# Residue swaps in an antibody Fv against an AsnC family regulator

The target is an AsnC family transcriptional regulator from Rhodobacterales.

Target sequence: MSTCLFIQIRCKPGTTYKVAEDIARREIHSEMYSTSGDYDLLMKLYVPSDEDVGKYVNDNLLVVKGIERSLTTMTYKVF

Starting Fv, with heavy (HC) and light (LC) chains each numbered sequentially: VH: EVQLVESGGGLVQPGGSLRLSCAASGYRLETHWNNWVRQAPGKGLEWVGRIHPILGNTQYSGKFKGRFTISADTSKNTAYLQMNSLRAEDTAVYYCARNNTEPDGGGLVWGQGTLVTVSS VL: DIQMTQSPSSLSASVGDRVTITCRSSQSLVDPFGFTFLEWYQQKPGKAPKLLIYKVSDLQSGVPSRFSGSGSGTDFTLTISSLQPEDFATYYCFQFSSDPKTFGQGTKVEIK

Backbone model:
């Protein structure tokens, strides 16, 4: 069973394309979009439910240069 | 330093099986796509498939028709290629390779390869 | 599946020559963000492939500036502006915009 994650990413000014390229090269998302508002990117990602999501995101996403902050929304049930 | 070391190649008869290992160091294998690529003697490069252990995904080239299985043992930081029902045309050097995640670069990070010979 | 077709399959050239190798994909390699994940590798006998060019035209660190890449969509070119003795090798284009990942069949560059 896997958990669907939504991750909003705020990038340093002028870095959104480089951040998006780095994430795309990692091929870890199922979907990714540029967005307006307080965040610059929205991505969808699936991780097995018993995995340490926080460690995965920290070790493999937040190391991308140009990310200022992120907001991870975990999901539990599909309706 | 990132390193990938393949092992387990050798001589095997047609119809036999062999399991190749790709021992990773310098990074956590479970958090990256790990690819297998092969090259028959005198021939071109051929992508076999890949695994992302944490995401639980595997992908294969259709050419192998379920004869090859890719897996990982995260406790050993090692990926595997299980090859069954081997044929002469499976004779090749088998490479493992990881997607590059360093900034300001691209491509795959390759191991040295291990030779599999399928012959009577 | 995306098929990658290189031309020529082999060529003979002299040191100092300008060499052009082409690669055609059966589908566009451009992703929704406009990135093109097309790479060029060099391989010498008994060695793993070495990355030369990524993202169509970006030169990998440590690769001589006589190598260049160009193209868009489905048509791509690797150029060696002045061939050197160490450039005699086999060259592959590679796409990783979608699975299965695919290589071109290779272009062997030999000394004339």
């Amino acid at each position: 069973m896997s958990t669907c994650l939504f991750i909003q990413i705020r990038c340093k000014p002028g870095t959104t394309y480089k951040v998006a390229e780095d994430i795309a090269r990692r091929e870890i998302h199922s979907e990714m979009y540029s967005t307006s508002g307080d965040y610059d990117l929205l991505m969808k990602l699936y991780v097995p439910s018993d995995e340490d999501v926080g460690k995965y995101v920290n070790d493999n996403l937040l190391v991308v240069k140009g990310i200022e902050r992120s907001l991870t929304t975990m999901t539990y049930k599909v309706f | 330093e990132v390193q990938l070391v393949e092992s387990g190649g050798g001589l095997v008869q047609p119809g036999g099986s062999l399991r190749l290992s790709c021992a990773a160091s310098g990074y956590r294998l479970e958090t990256h796509w790990n690819n297998w690529v092969r090259q028959a003697p005198g021939k071109g490069l051929e992508w076999v498939g890949r695994i992302h252990p944490i995401l639980g995904n595997t992908q294969y080239s259709g050419k192998f028709k379920g004869r090859f299985t890719i897996s990982a043992d995260t406790s050993k930081n090692t990926a595997y290629l299980q090859m069954n029902s081997l044929r002469a045309e499976d004779t090749a050097v088998y490479y493992c390779a990881r997607n590059n995640t360093e900034p300001d670069g691209g491509g795959l990070v390759w191991g040295q390869g291990t030779l599999v010979t399928v012959s009577s | 599946d995306i098929q990658m077709t290189q031309s020529p399959s082999s060529l003979s050239a002299s040191v100092g020559d300008r060499v052009t190798i082409t690669c055609r994909s059966s589908q566009s390699l451009v992703d929704p963000f406009g990135f093109t994940f097309l790479e060029w590798y060099q391989q010498k006998p008994g060695k793993a492939p070495k990355l030369l060019i990524y993202k169509v035209s970006d030169l990998q660190s440590g690769v001589p500036s006589r190598f260049s890449g160009s193209g868009s969509g489905t048509d791509f070119t690797l150029t060696i502006s002045s061939l050197q003795p160490e450039d005699f090798a086999t060259y592959y284009c590679f796409q990783f915009s979608s699975d299965p990942k695919t290589f071109g069949q290779g272009t062997k560059v030999e000394i004339k």

All structures and effects on binding described here are computed predictions, not measurements.

## HC T101E + HC G105I

The first variant, HC T101E + HC G105I in CDR-H3, comes out far behind the starting design in the prediction. Originally, the backbones of HC T101 and HC G105 hydrogen-bond to target R26 and R25, respectively, and the threonine also rests against R26. The variant cannot be placed reliably on the target. Added charge or bulk may disturb the loop, but neither swap is isolated.

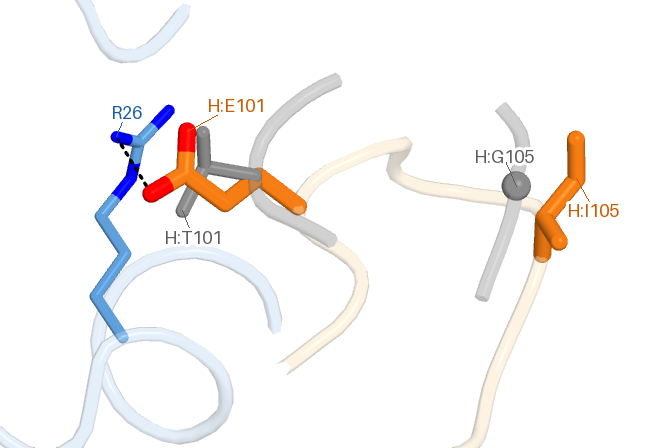
HC T101E + HC G105I near target R26, with old side chains gray, new ones orange and target residues blue. Throughout, dashed lines are the polar contacts of just the one model drawn; the discussion ignores those that don't recur across predictions.

## LC F33W + LC F35I

With LC F33W + LC F35I in CDR-L1, the prediction falls far behind the current lead, still the starting design. LC F33 touches target M32 and makes a backbone hydrogen bond to target Y17, while LC F35 lies along the target helix at Y17, A20, E21 and A24. No dependable binding mode emerges after the swaps. Tryptophan may be too large, or branched isoleucine a poor substitute for a flat ring.

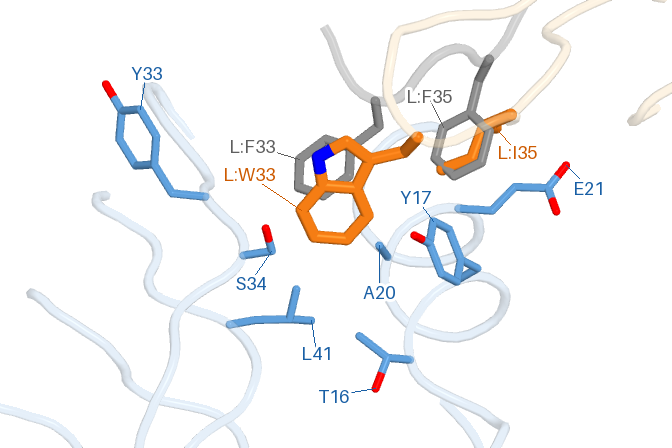
LC F33W + LC F35I among target residues including Y17, A20 and E21.

## HC L55P + LC Y54W

Pairing HC L55P in CDR-H2 with LC Y54W in the framework leaves the variant far behind in the prediction. HC position 55 trades contact with target I28 for Y46, and the tryptophan presses against target R25, which the tyrosine only grazes. HC N99 loses its hydrogen bond to target E27. Proline may constrain CDR-H2 unfavorably, although its share of the loss is unknown.

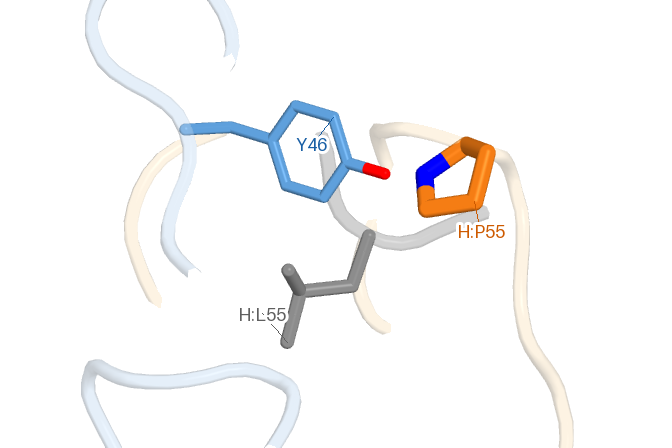
HC L55P beside target Y46, with the old binder laid onto the new pose.

## HC T31D + LC F35S

HC T31D + LC F35S, in CDR-H1 and CDR-L1, comes out behind the current lead. HC T31 sits against target Y56 and N60, whereas the aspartate brings a negative charge close to target D59. The small LC serine keeps only target E21 from the helical patch that phenylalanine covers, and HC N99 loses its bond to the target R25 backbone. Repulsion and reduced packing are both plausible costs.

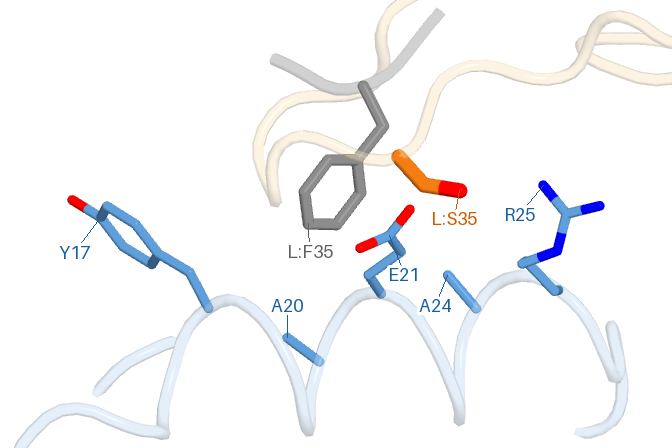
LC F35S facing target Y17, A20, E21, A24 and R25.

## HC W33S + HC N100S

HC W33S + HC N100S, in CDR-H1 and CDR-H3, comes out ahead in the prediction and becomes the current lead. HC W33 hydrogen-bonds to the backbone of target E27; serine stays against that residue and bonds to its side chain instead. HC position 100 remains marginal, brushing target R26 in place of R25.

HC L55 gains contact with target S30, while the HC R50 salt bridge and HC N99 hydrogen bond to target E27 disappear. A small hydroxyl side chain may fit better beside this glutamate, but the gain belongs to the pair of swaps.

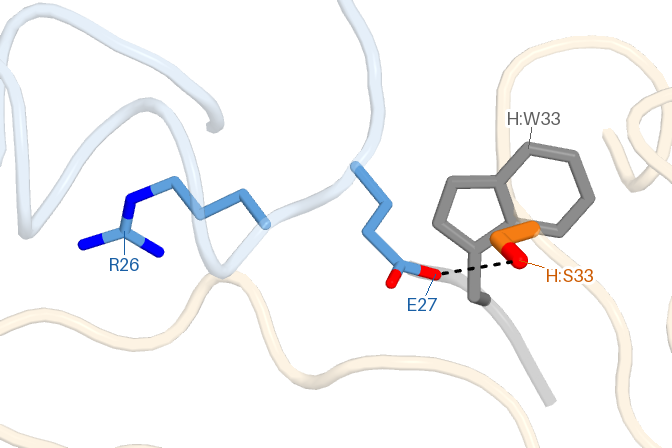
HC W33S next to target R26 and E27.

## HC P103G

On the new lead, the CDR-H3 swap HC P103G lands far behind in the prediction. Proline rests on target V63, while glycine makes no lasting contact and the binder shifts. HC R50 regains its salt bridge to target E27, but HC R28 and HC E30 leave target P48, and the HC R28 bridge to target D50 breaks. The proline ring probably supplies both a nonpolar contact and stiffness that positions the loop.

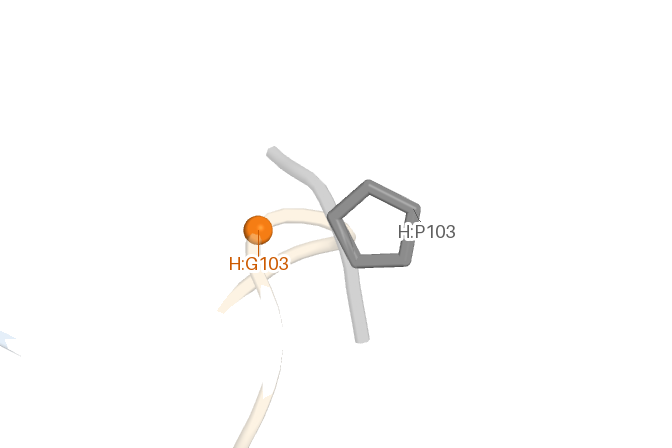
HC P103G, with the old binder laid onto the new pose and no target residue close enough to draw.

## HC D104Q

HC D104Q, also in CDR-H3, puts the variant far behind the current lead. The aspartate only skims target K65, yet with glutamine the prediction finds no trustworthy placement. So faint a contact does not explain so large a loss.

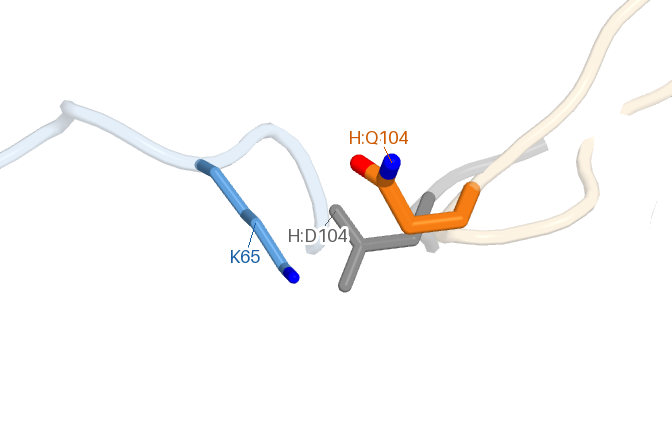
HC D104Q near target K65.

## HC G106D + LC Y54E

The variant HC G106D + LC Y54E, in CDR-H3 and the LC framework, finishes far behind in the prediction. In the current lead, LC Y54 lies against target R25 and HC G106 just reaches it. Acidic residues might seem good partners for arginine, but the modelled complex becomes too uncertain to read. Loss of the aromatic ring, loss of glycine's flexibility or crowding of negative charges could each contribute.

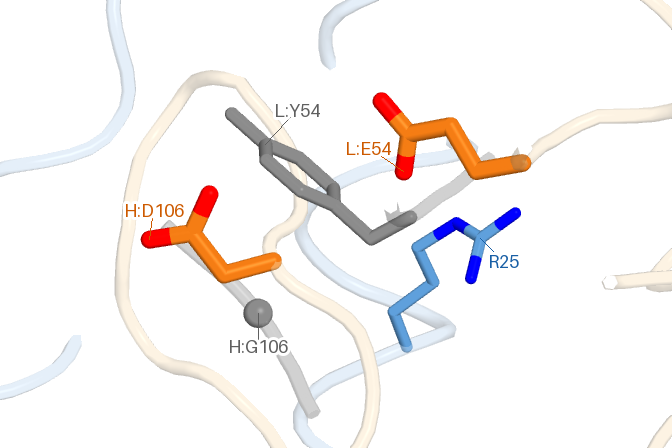
HC G106D + LC Y54E around target R25.

## HC T58I

The prediction places HC T58I, in CDR-H2, ahead of the current lead, and the swap is carried forward. Neither threonine nor isoleucine touches the target consistently. Elsewhere, target E27 recovers its salt bridge with HC R50 and its hydrogen bond with HC N99. The benefit therefore appears indirect, perhaps through local packing that positions these neighbors.

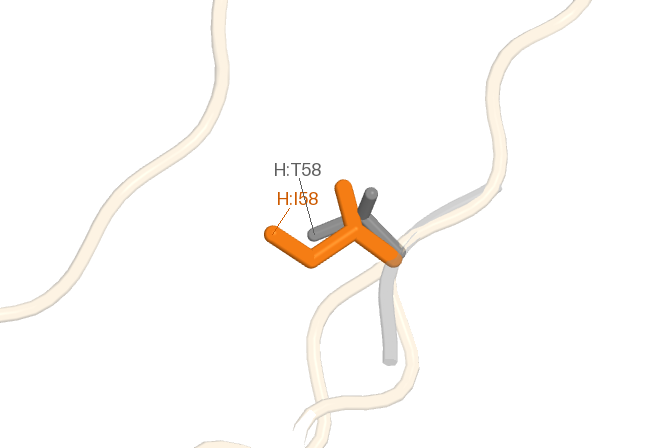
HC T58I, with no target residue close enough to draw.

## HC E102G + HC G105Q

Changing CDR-H3 by HC E102G + HC G105Q sends the variant far behind in the prediction. Both positions keep their backbone hydrogen bonds, to target R26 and R25 respectively. The losses lie elsewhere: the HC T31 backbone bond to target Y56, and the contacts of HC I54 with target S2 and HC N99 with target E27. An altered loop may unsettle the wider interface, though the local contacts do not show how.

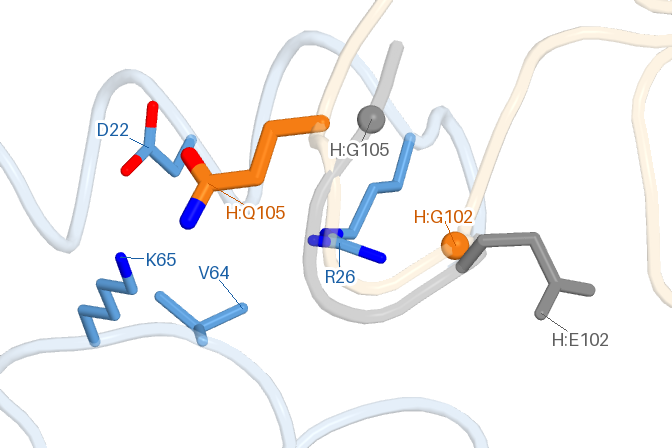
HC E102G + HC G105Q with target D22, R26, V64 and K65.

## HC S33T + HC N57R

HC S33T + HC N57R, in CDR-H1 and CDR-H2, moves ahead in the prediction, and both swaps join the current lead. Threonine stays against target E27 but bonds to its backbone, where serine bonds to the side chain. HC N57 has no persistent contact, whereas arginine hydrogen-bonds to the backbone of target H29 and S30. Its length and hydrogen-bond donors plausibly suit the carbonyls of this stretch.

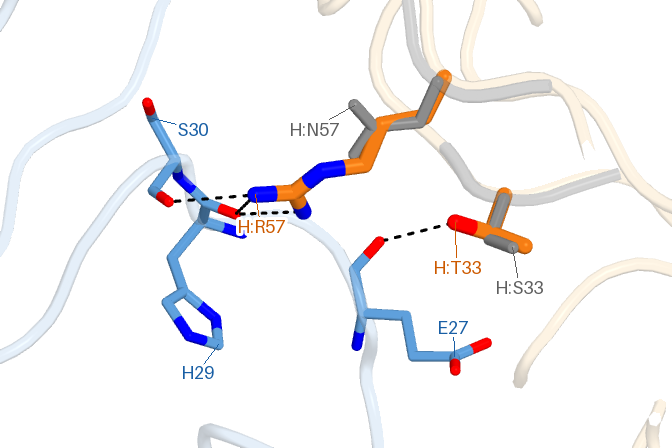
HC S33T + HC N57R alongside target E27, H29 and S30.

## HC R28N + LC F37E

HC R28N + LC F37E, in CDR-H1 and CDR-L1, comes out about level with the current lead and is not kept. HC position 28 gives up contact with target P48 and a salt bridge to D50 for a hydrogen bond to target E51. LC F37 covers target E21, A24 and R25; glutamate loses A24 and forms a salt bridge with R25, but sits near the like charge of E21. LC E39 also gains a bridge to target R25. Gains and losses may roughly cancel.

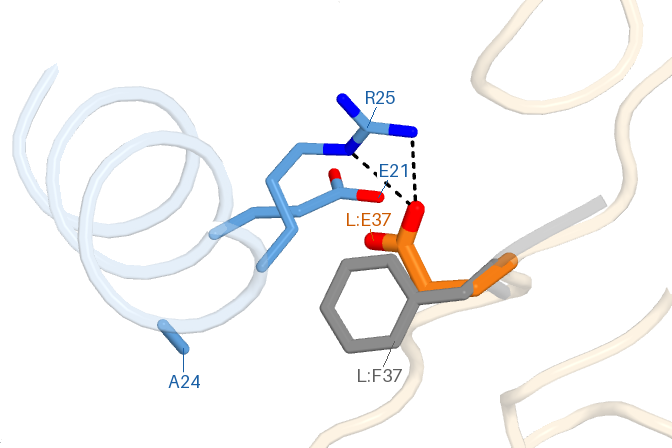
LC F37E against target E21, A24 and R25.

## HC T101Y + HC E102A

With HC T101Y + HC E102A in CDR-H3, the variant drops far behind in the prediction. In the current lead, both backbones bond to target R26, and HC T101 nestles among target R26, I28 and N60, hydrogen-bonding to N60. The variant yields no reliable arrangement on the target. Tyrosine may overfill the threonine's site, although the lost glutamate could matter too.

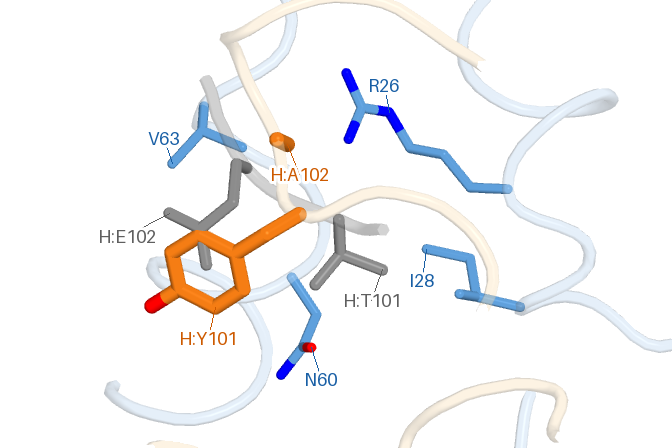
HC T101Y + HC E102A with target R26, I28, N60 and V63.

## HC D104G + HC G105N

The CDR-H3 pair HC D104G + HC G105N runs about even in the prediction, so the current lead stands. Glycine loses the faint contact with target K65, and asparagine only brushes target R25 where HC G105 makes a backbone bond. HC E102 loses its bond to target R26, while LC F96 gains contact with target E27. Neither original residue is thus indispensable; the new glycine may replace flexibility lost next door.

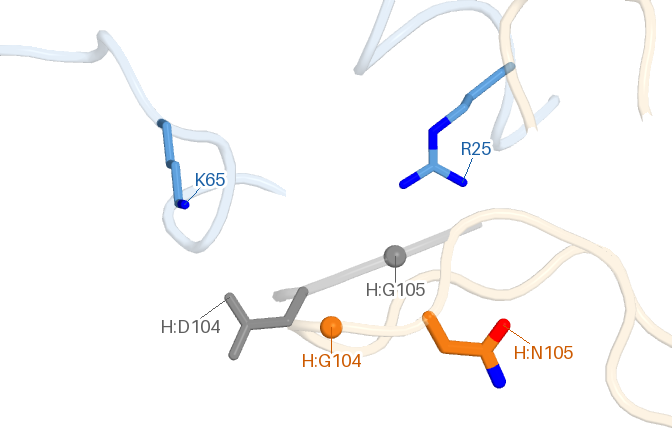
HC D104G + HC G105N near target R25 and K65.

## HC T31I + HC T101N

HC T31I + HC T101N, in CDR-H1 and CDR-H3, ends up behind in the prediction. Isoleucine preserves the contacts with target P48 and Y56. Asparagine keeps the hydrogen bonds to target R26 and N60 but loses threonine's close fit against R26, I28 and N60. HC H32 also loses its bond to target N60, and HC T33 its packing against target E27. This suggests that shape matters at HC position 101 as well as hydrogen bonding, though the swap is not tested alone.

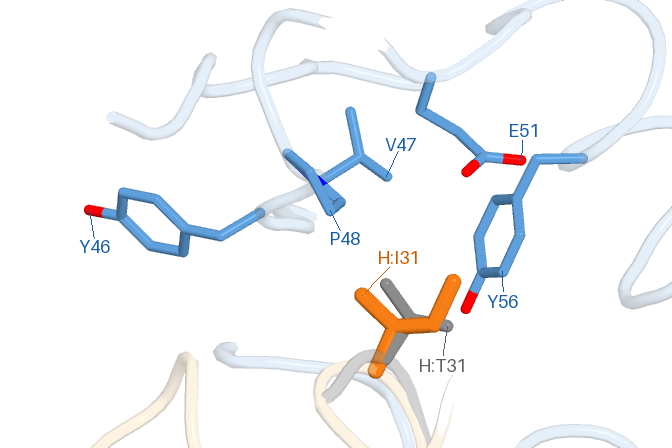
HC T31I among target Y46, V47, P48, E51 and Y56.

## HC R57G

The single CDR-H2 swap HC R57G comes out behind the current lead. Glycine cannot reach the backbone of target H29 and S30. Around target E27, HC R50 loses its salt bridge, and HC T33 trades packing and a backbone bond for a bond to the side chain. This supports a contribution from the arginine itself to the earlier predicted gain.

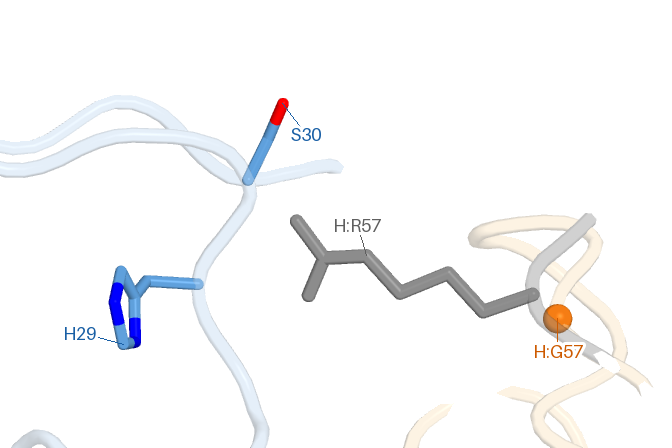
HC R57G beside target H29 and S30.

## HC R50D + LC F37E

Combining HC R50D in CDR-H2 with LC F37E in CDR-L1 leaves the variant far behind in the prediction. Aspartate abolishes the salt bridge to target E27, and the LC glutamate again pairs with target R25 while lying near E21. The binder shifts, losing the HC E30 contact with target P48 and the bonds from HC T31 and HC H32 to target Y56 and N60. Since LC F37E is tolerated in another pairing, the charge reversal is the likelier cause.

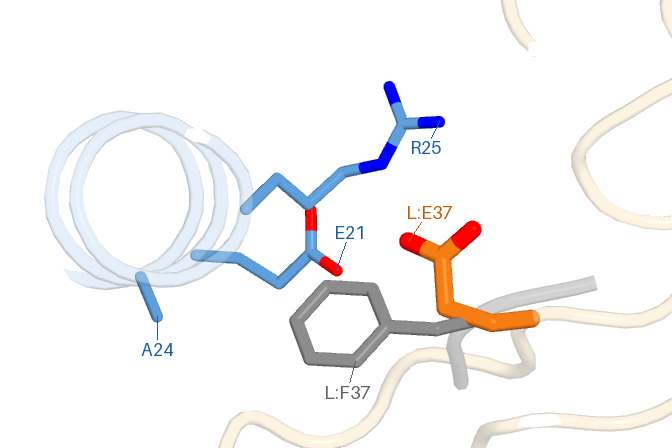
LC F37E with target E21, A24 and R25.

## HC W33T + HC N57R + HC T58I + HC N100S

The best design overall carries HC W33T + HC N57R + HC T58I + HC N100S, with position 33 reached by way of serine and the LC unchanged. It comes out far ahead of the start in the prediction, with a confidently modelled interface.

Final sequence: VH: EVQLVESGGGLVQPGGSLRLSCAASGYRLETHTNNWVRQAPGKGLEWVGRIHPILGRIQYSGKFKGRFTISADTSKNTAYLQMNSLRAEDTAVYYCARNSTEPDGGGLVWGQGTLVTVSS VL: DIQMTQSPSSLSASVGDRVTITCRSSQSLVDPFGFTFLEWYQQKPGKAPKLLIYKVSDLQSGVPSRFSGSGSGTDFTLTISSLQPEDFATYYCFQFSSDPKTFGQGTKVEIK

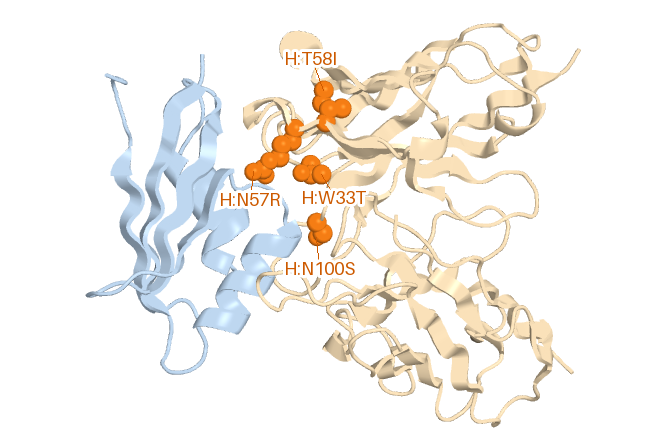
The whole final complex, with the target pale blue, the binder pale orange and side chains that differ from the start as orange spheres.

The predictions favor a binder that surrounds target R25 to S30 with hydrogen-bonding groups. Target E27 takes positive partners at HC R50 and LC K101, an amide at HC N99 and, apparently, a small hydroxyl side chain at HC position 33. Arginine at HC position 57 extends this network to the target backbone at H29 and S30, and isoleucine at HC position 58 helps without steady contact.

Around this center, the favored designs keep compact HC T101 against target R26, I28 and N60, and rigid HC P103 on target V63. Aromatic rings at LC F35, F37 and Y54 cover the target helix from Y17 to R25, while HC T31, I54 and L55 pack around target Y46, P48 and Y56.

The predictions argue against glycine at HC position 57 or 103 and glutamine at HC position 104, each tested alone. With less certainty, because the swaps come in pairs, they disfavor replacing HC T101 or E102, proline at HC position 55, removing the ring at LC position 35, and acids at HC positions 31 and 50. Adding acidic side chains near target R25 and R26 brings no predicted net gain in any variant, so preserving shape and packing there appears preferable to matching charge alone.